Substitutions in a nanobody against a DUF2158 domain-containing protein

The target is a DUF2158 domain-containing protein from Bradyrhizobium.

Target sequence: MELKAGDIVMLKSGGQPLTVADVKGDDVICLWMGAEGDLFRETLPLAVLEHLEELDDEDEDEDDEDEE

Starting nanobody, numbered sequentially along the chain: EVQLLESGGGEVQPGGSLRLSCAASGFTGSISIESWYRQAPGKQREWVSTIINGRMTSYAESVKGRFTISRDNAKNTLYLQMSSLRAEDTAVYYCAKIEVYRDDDTGELKDNLYWGQGTLVTVKP

Predicted structure:
């Protein structure tokens, strides 16, 4: 599993989506906001995360990139 | 200087619609986590909706299907389109934005949370 800044992940145990702020080896810095507006930042092992959505903002002019 | 300025609040009838705006300035980070929160009198502030990097949206259960979060990158403005409004939606609405940037000297990733001043939405009976 390849993660990068901006990707959205979730703990394998469940819970709310987390945003990847940075990846340093197997350490993934995740950010999220709580229900009352508190900012949370945690460094989590890559092994406990599931990739929910890859941020691919550079839509790279591949609009005909329909792979077979 | 980093600033968030909400607008678009006002009075509306039940079932009506409003669009809130949050103009942002002074932000330079590439990761954008933007949220709307609201606080009714006598209640704790509660999460309404979040948009991540202009694409991934999520909503509190109480507003799903009625509210739509979006942003205009050219204007650096966050929106909350509210429809089918109910009395329980009456609150001061706040926008919030997390700025994430890398410290050039240490390479360390830094993050800060910013809040607007709020805009009042009143749904009349």
């Amino acid at each position: 599993m390849e993660l990068k800044a901006g990707d959205i992940v979730m703990l394998k145990s469940g819970g709310q989506p987390l945003t990847v702020a940075d990846v340093k080896g197997d350490d993934v810095i995740c950010l999220w906001m709580g229900a009352e507006g508190d900012l949370f930042r945690e460094t989590l092992p890559l092994a406990v995360l599931e990739h929910l959505e890859e941020l691919d903002d550079e839509d790279e002019d591949e609009d005909d990139e329909d792979e077979e | 200087e980093v600033q968030l300025l909400e607008s678009g609040g006002g009075e509306v009838q039940p079932g009506g619609s409003l669009r809130l705006s949050c103009a942002a300035s002074g932000f330079t980070g590439s990761i954008s986590i933007e949220s709307w929160y609201r606080q009714a009198p006598g209640k704790q502030r509660e999460w309404v909706s979040t948009i991540i990097n202009g694409r991934m949206t999520s909503y509190a259960e109480s507003v799903k299907g009625r509210f739509t979060i979006s942003r205009d990158n050219a204007k650096n403005t966050l929106y909350l389109q509210m429809s089918s409004l109910r009395a329980e939606d009456t609150a001061v609405y706040y926008c919030a934005k997390i700025e994430v940037y890398r410290d050039d000297d240490t390479g360390e990733l830094k993050d800060n949370l910013y809040w607007g001043q709020g805009t009042l939405v009143t749904v009349k009976p």

Every structure and every change in binding described here is a computed prediction, and none is a measurement.

Q: What happens when the binder's CDR3 goes from D to Y at position 111?

A: Computed binding stays about level, so the starting design remains the parent. D111 lies against the target's L31, L39 and R41 and forms a salt bridge with R41. Y111 keeps those neighbors and hydrogen-bonds to R41 instead, while the binder's R45 and L109 lose hydrogen bonds to the target. A neutral side chain can apparently serve here if it still offers R41 a polar partner.

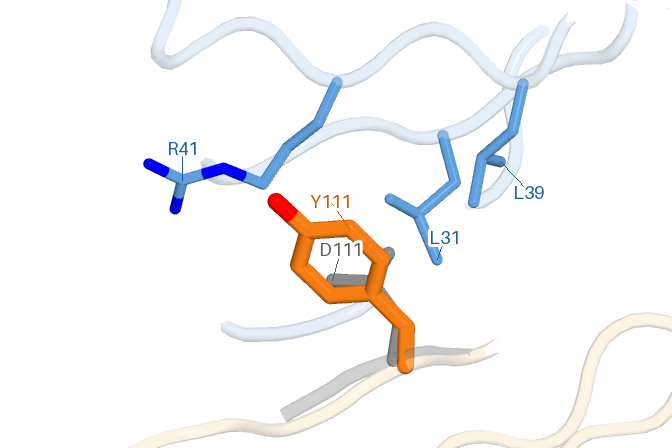
D to Y at position 111, with the old side chain in gray, the new one in orange and the target's L31, L39 and R41 in blue. Here and below, any dashes link polar atoms that lie close in one sampled model; the description keeps to bonds found in a majority of the models.

Q: How does M to R at position 56, in CDR2, fare?

A: It is computed to be roughly neutral and is not kept. Both side chains rest against the target's I8 and E53. Arginine's long stem probably stands in for methionine, and no salt bridge to E53 appears despite the opposite charges.

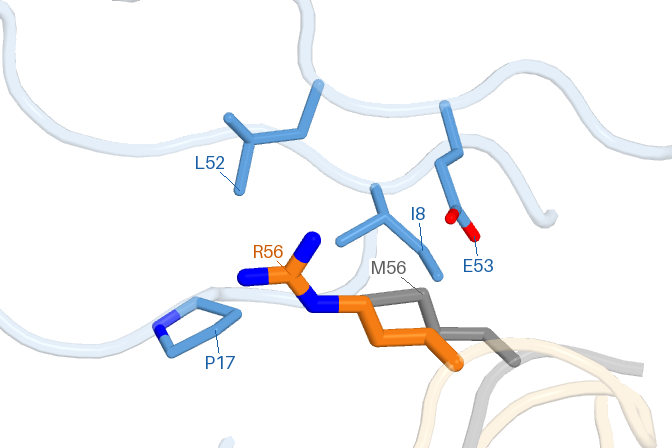
M to R at position 56, with the target's I8, P17, L52 and E53.

Q: And next door, R to A at position 55?

A: Computed binding goes down, and the parent stays. R55 only grazes the target's L55, which hardly explains the loss, and the alanine variant cannot be placed on the target reliably.

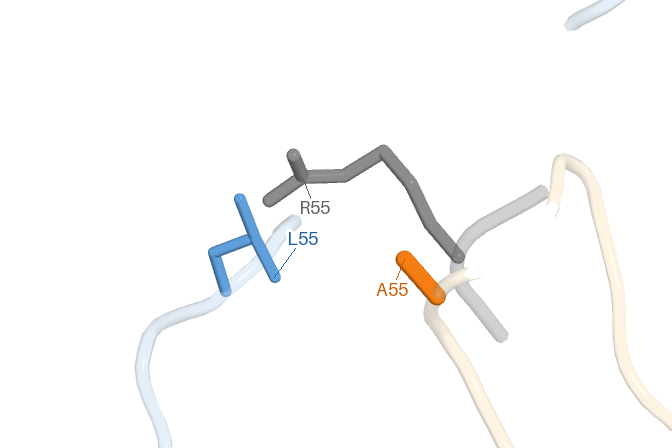
R to A at position 55, beside the target's L55.

Q: What of two CDR3 substitutions together, L to I at position 109 and D to E at position 111?

A: The pair is computed to be favorable and gives the new parent. I109, like leucine, touches the target's A21 and D22 and bonds to R41 through its own backbone. E111 keeps the packing against the target's L31, L39 and R41, salt bridge included. The longer acid may reach R41 more comfortably, but the contacts are unchanged and neither substitution can be credited alone.

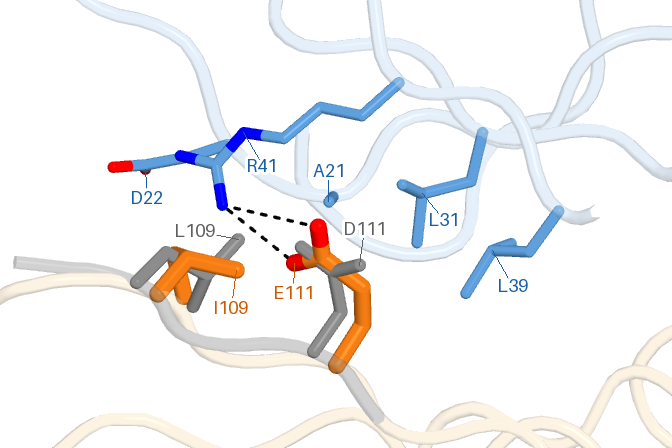
L to I at position 109 and D to E at position 111, with the target's A21, D22, L31, L39 and R41.

Q: Suppose CDR1 takes S to W at position 35. What follows?

A: This is computed to be unfavorable, so serine stays. S35 scarcely reaches the target's M33. Tryptophan does pack against it, but the binder's I98 loses its own contact with M33, suggesting that the large ring crowds a spot already served.

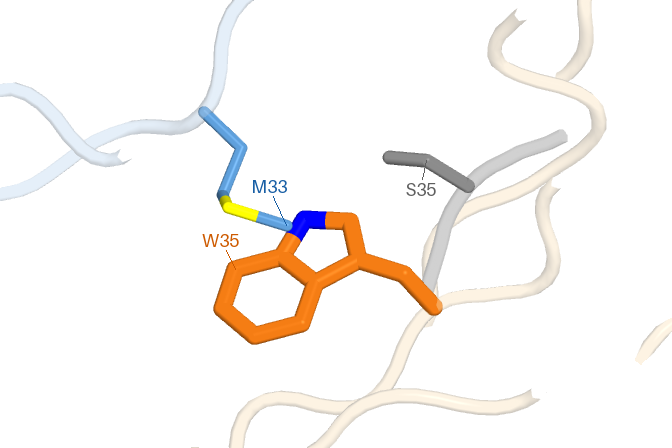
S to W at position 35, beside the target's M33.

Q: What does R to K at position 102, in CDR3, do?

A: It makes little difference to computed binding, and the parent is retained. R102 forms a salt bridge with the target's D22, whereas lysine finds no lasting partner. That bridge may therefore contribute little, as is common for charge pairs exposed to water.

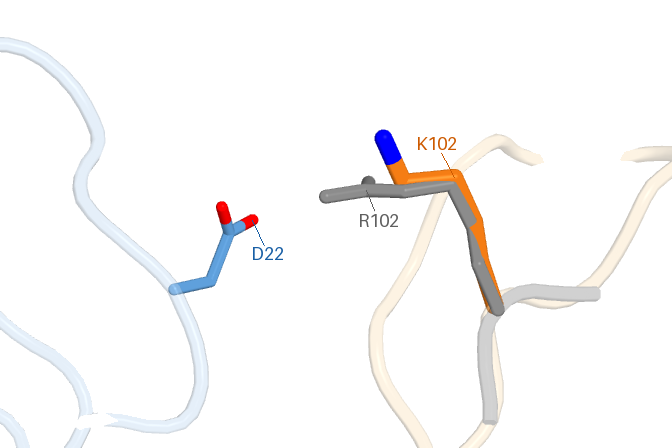
R to K at position 102, near the target's D22.

Q: This round combines N to R at position 53, in CDR2, with E to D at position 111. Which way does it go?

A: Computed binding falls, and neither is kept. N53 hydrogen-bonds to the backbone of the target's G6, while R53 merely leans on that residue. D111 holds the salt bridge to the target's R41 but stops packing against it. Elsewhere the binder's I31 leaves the target's A5 and G6, although its Q44 and R55 gain contacts. Either substitution could be responsible.

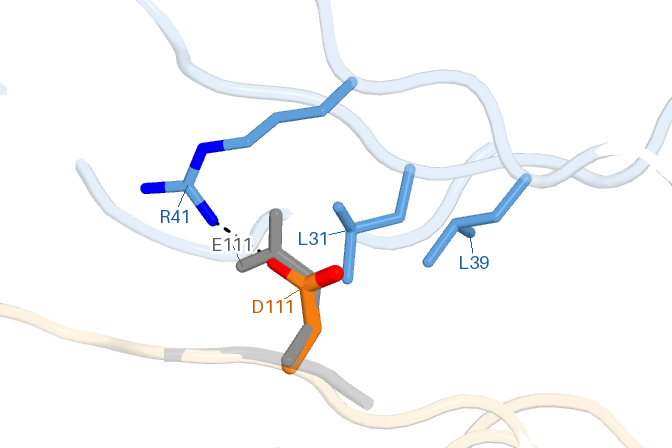
E to D at position 111, with the target's L31, L39 and R41.

Q: What about I to L at position 52, in CDR2?

A: Computed binding goes up, and L52 is carried forward. Isoleucine touches the target's I8 and T19, and leucine here only I8, so the contacts do not explain the gain. Moving the branch point away from the backbone may let the loop settle more easily.

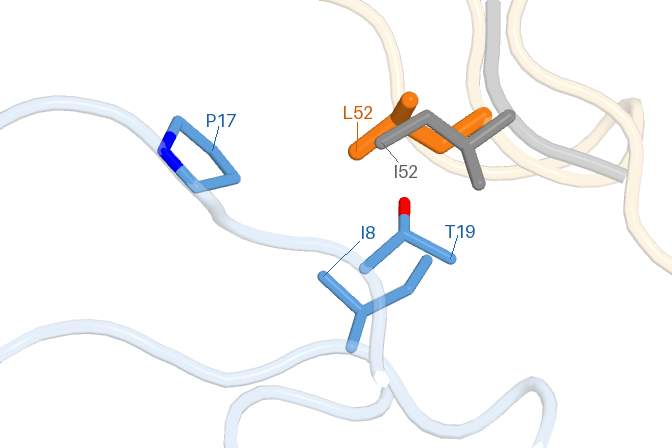
I to L at position 52, with the target's I8, P17 and T19.

Q: How does the binder respond to V to I at position 100, in CDR3?

A: The substitution is computed to be unfavorable and is dropped. Valine only brushes the target's A21 and L31, while isoleucine presses against both. Meanwhile the target's M33 gains the binder's I33 as a neighbor and loses its A96. Perhaps the added bulk shifts the surrounding fit, so closer contact need not help.

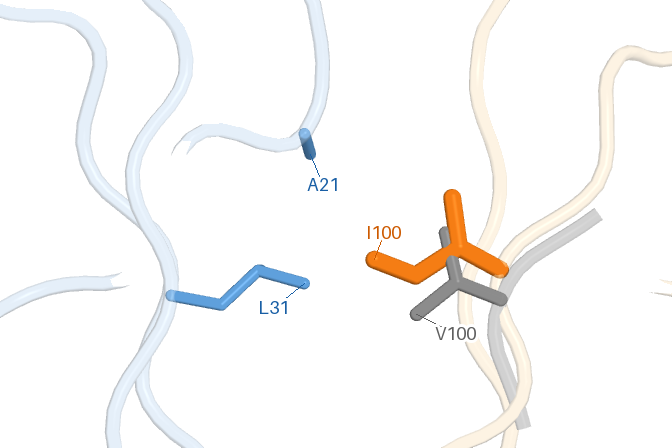
V to I at position 100, with the target's A21 and L31.

Q: What comes of N to Y at position 53?

A: Computed binding rises, and this variant becomes the parent. Asparagine's hydrogen bond to the target's G6 backbone gives way to a ring lying against G6, D7 and T19, with a hydrogen bond to the backbone of V20. The binder's I33 also gains the target's W32 and M33, and its L52 gains P17, while its I31 and A96 lose contacts. Tyrosine seems to suit these strands by covering their surface and reaching a backbone partner.

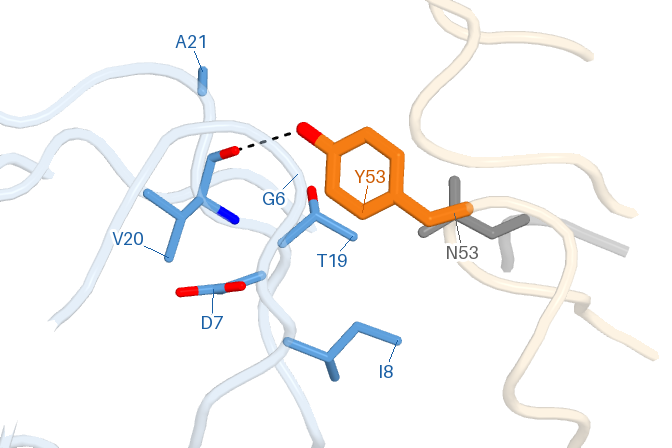
N to Y at position 53, with the target's G6, D7, I8, T19, V20 and A21.

Q: Now take L to I at position 52 with G to I at position 107, in CDR3. What is the result?

A: Computed binding drops sharply, and the parent stands. L52 by now touches the target's I8, P17 and T19. Isoleucine misses P17, and the neighboring Y53 loses the target's D7 and its bond to V20. Position 107 makes no persistent contact either way, but replacing a glycine could strain the loop, so the cause remains uncertain.

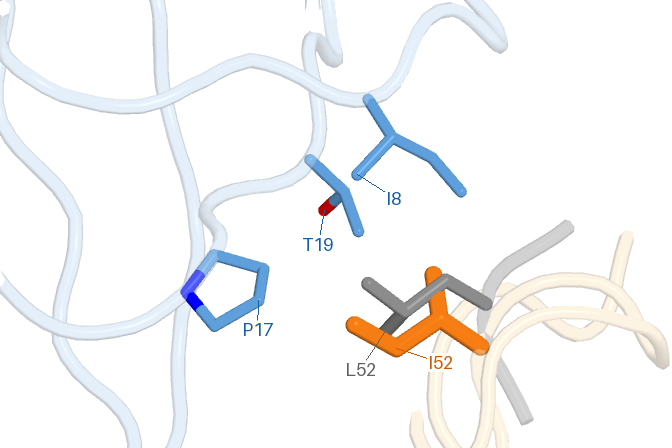
L to I at position 52, with the target's I8, P17 and T19.

Q: What if S to V at position 32, in CDR1, accompanies Y to S at position 53?

A: Together they are computed to be unfavorable, and both are set aside. V32 touches the target's T19 as serine did. S53 bonds to the target's G6 backbone but gives up the ring's packing and the V20 bond. Losing the ring is a plausible cause, though this round does not isolate it.

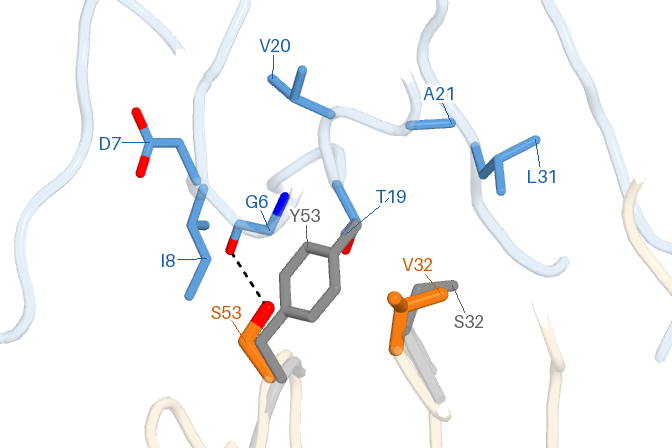
S to V at position 32 and Y to S at position 53, with the target's G6, D7, I8, T19, V20, A21 and L31.

Q: And S to G at position 32, on its own?

A: Computed binding goes far down, so S32 remains. Glycine gives up the contact with the target's T19. The binder's I33 also leaves the target's W32, and Y53 loses D7 and the V20 bond. Serine may help hold its neighbors in place, which the more flexible glycine would do poorly.

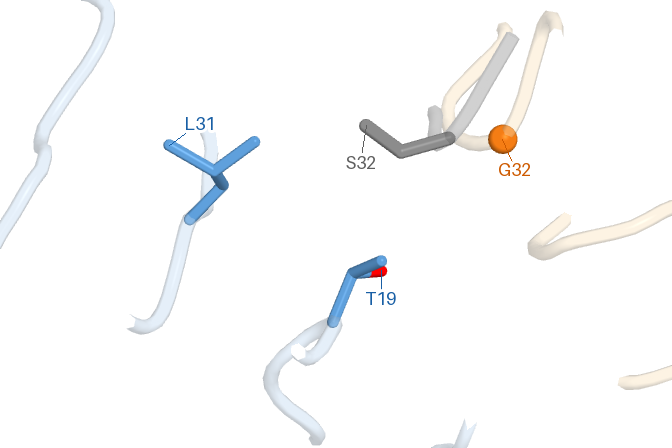
S to G at position 32, with the target's T19 and L31.

Q: Where does I to W at position 109 lead?

A: It is computed to be strongly unfavorable, and isoleucine is retained. Tryptophan still meets the target's A21 and D22, but its backbone no longer bonds to R41. The binder's V100 also leaves A21, and R102 loses its bridge to D22. The bulky ring probably displaces this stretch of CDR3.

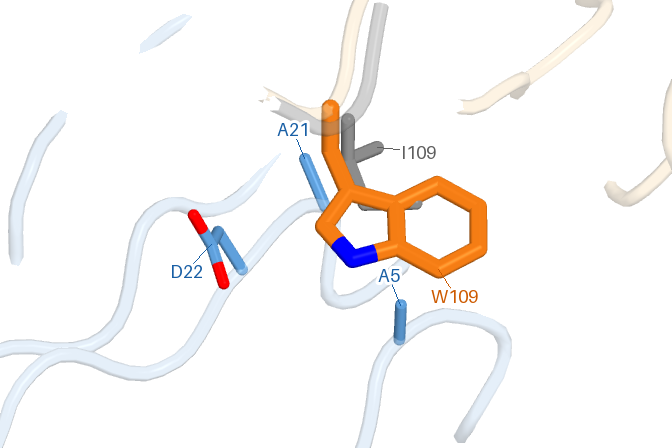
I to W at position 109, with the old binder laid onto the new pose beside the target's A5, A21 and D22.

Q: How do L to N at position 52 and Y to S at position 53 fare together?

A: Computed binding falls steeply, leaving the parent in place. N52 keeps the target's I8 and hydrogen-bonds to T19 but loses P17. S53 again trades the ring's contacts for a bond to the target's G6, and the binder's I33 leaves W32 and M33. The new hydrogen bonds seem a poor exchange for the packing this pair supplied.

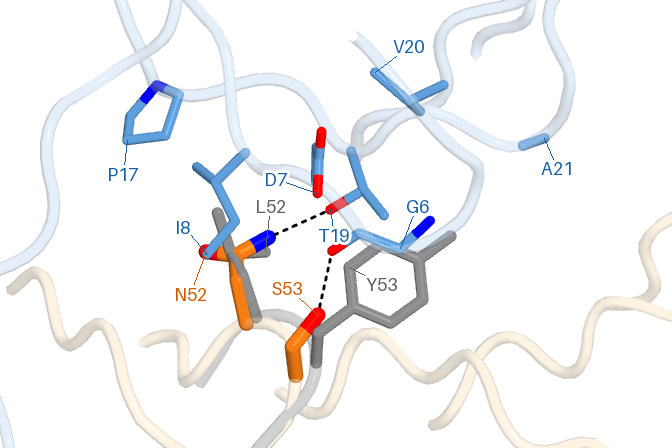
L to N at position 52 and Y to S at position 53, with the target's G6, D7, I8, P17, T19, V20 and A21.

Q: What is the effect of E to L at position 111?

A: The change is computed to be highly unfavorable, so E111 stays. Glutamate lies along the target's L31 and L39 and pairs with R41. The leucine variant yields no trustworthy model of the complex, so its contacts are unknown. Aspartate, glutamate and tyrosine all offer R41 a polar group, and leucine's lack of one is a likely explanation.

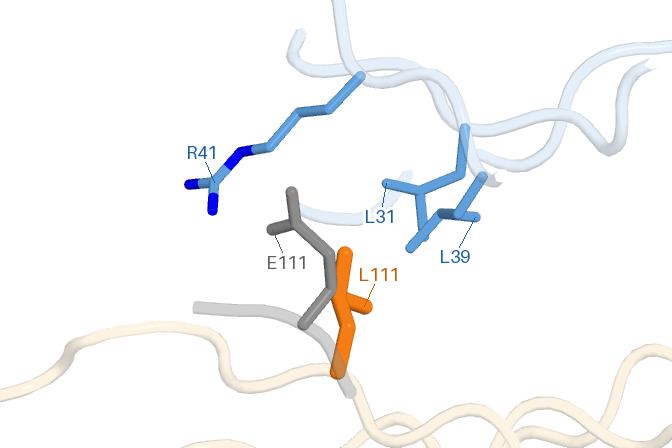
E to L at position 111, with the target's L31, L39 and R41.

The best design of the series carries L52, Y53, I109 and E111. Its computed binding is far above that of the start, and its interface is predicted with moderate confidence.

Final sequence: EVQLLESGGGEVQPGGSLRLSCAASGFTGSISIESWYRQAPGKQREWVSTILYGRMTSYAESVKGRFTISRDNAKNTLYLQMSSLRAEDTAVYYCAKIEVYRDDDTGEIKENLYWGQGTLVTVKP

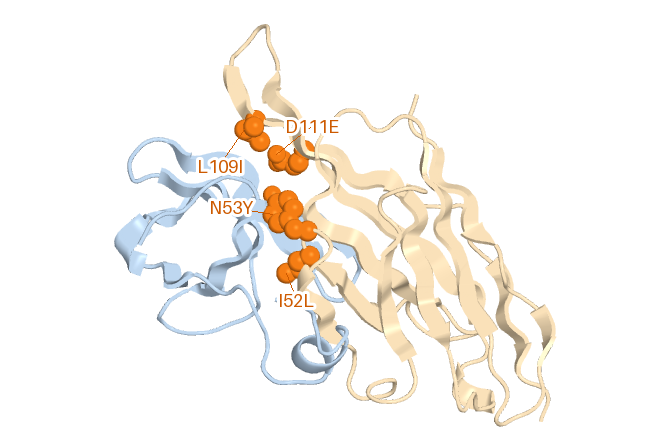
The whole final complex, with the target in pale blue, the binder in pale orange and the side chains that differ from the start as orange spheres.

What, then, does this target want from a binder? In CDR2, the predictions favor leucine at position 52 against the target's I8, P17 and T19, and tyrosine at 53, reaching the target's V20 backbone, with serine at 32 in CDR1 beside T19. In CDR3 they favor isoleucine at 109 together with glutamate at 111, a polar partner for the target's R41. The binder's Y37, I98, L113 and W115 cover the hydrophobic patch around the target's M33 and L39, though no round varies them.

Positions 56 and 102 each tolerate the one substitution tried. The predictions argue against extra bulk at 35, 100 and 109, glycine at 32, alanine at 55, small polar residues at 52 and 53 together, and a purely hydrophobic side chain such as leucine at 111.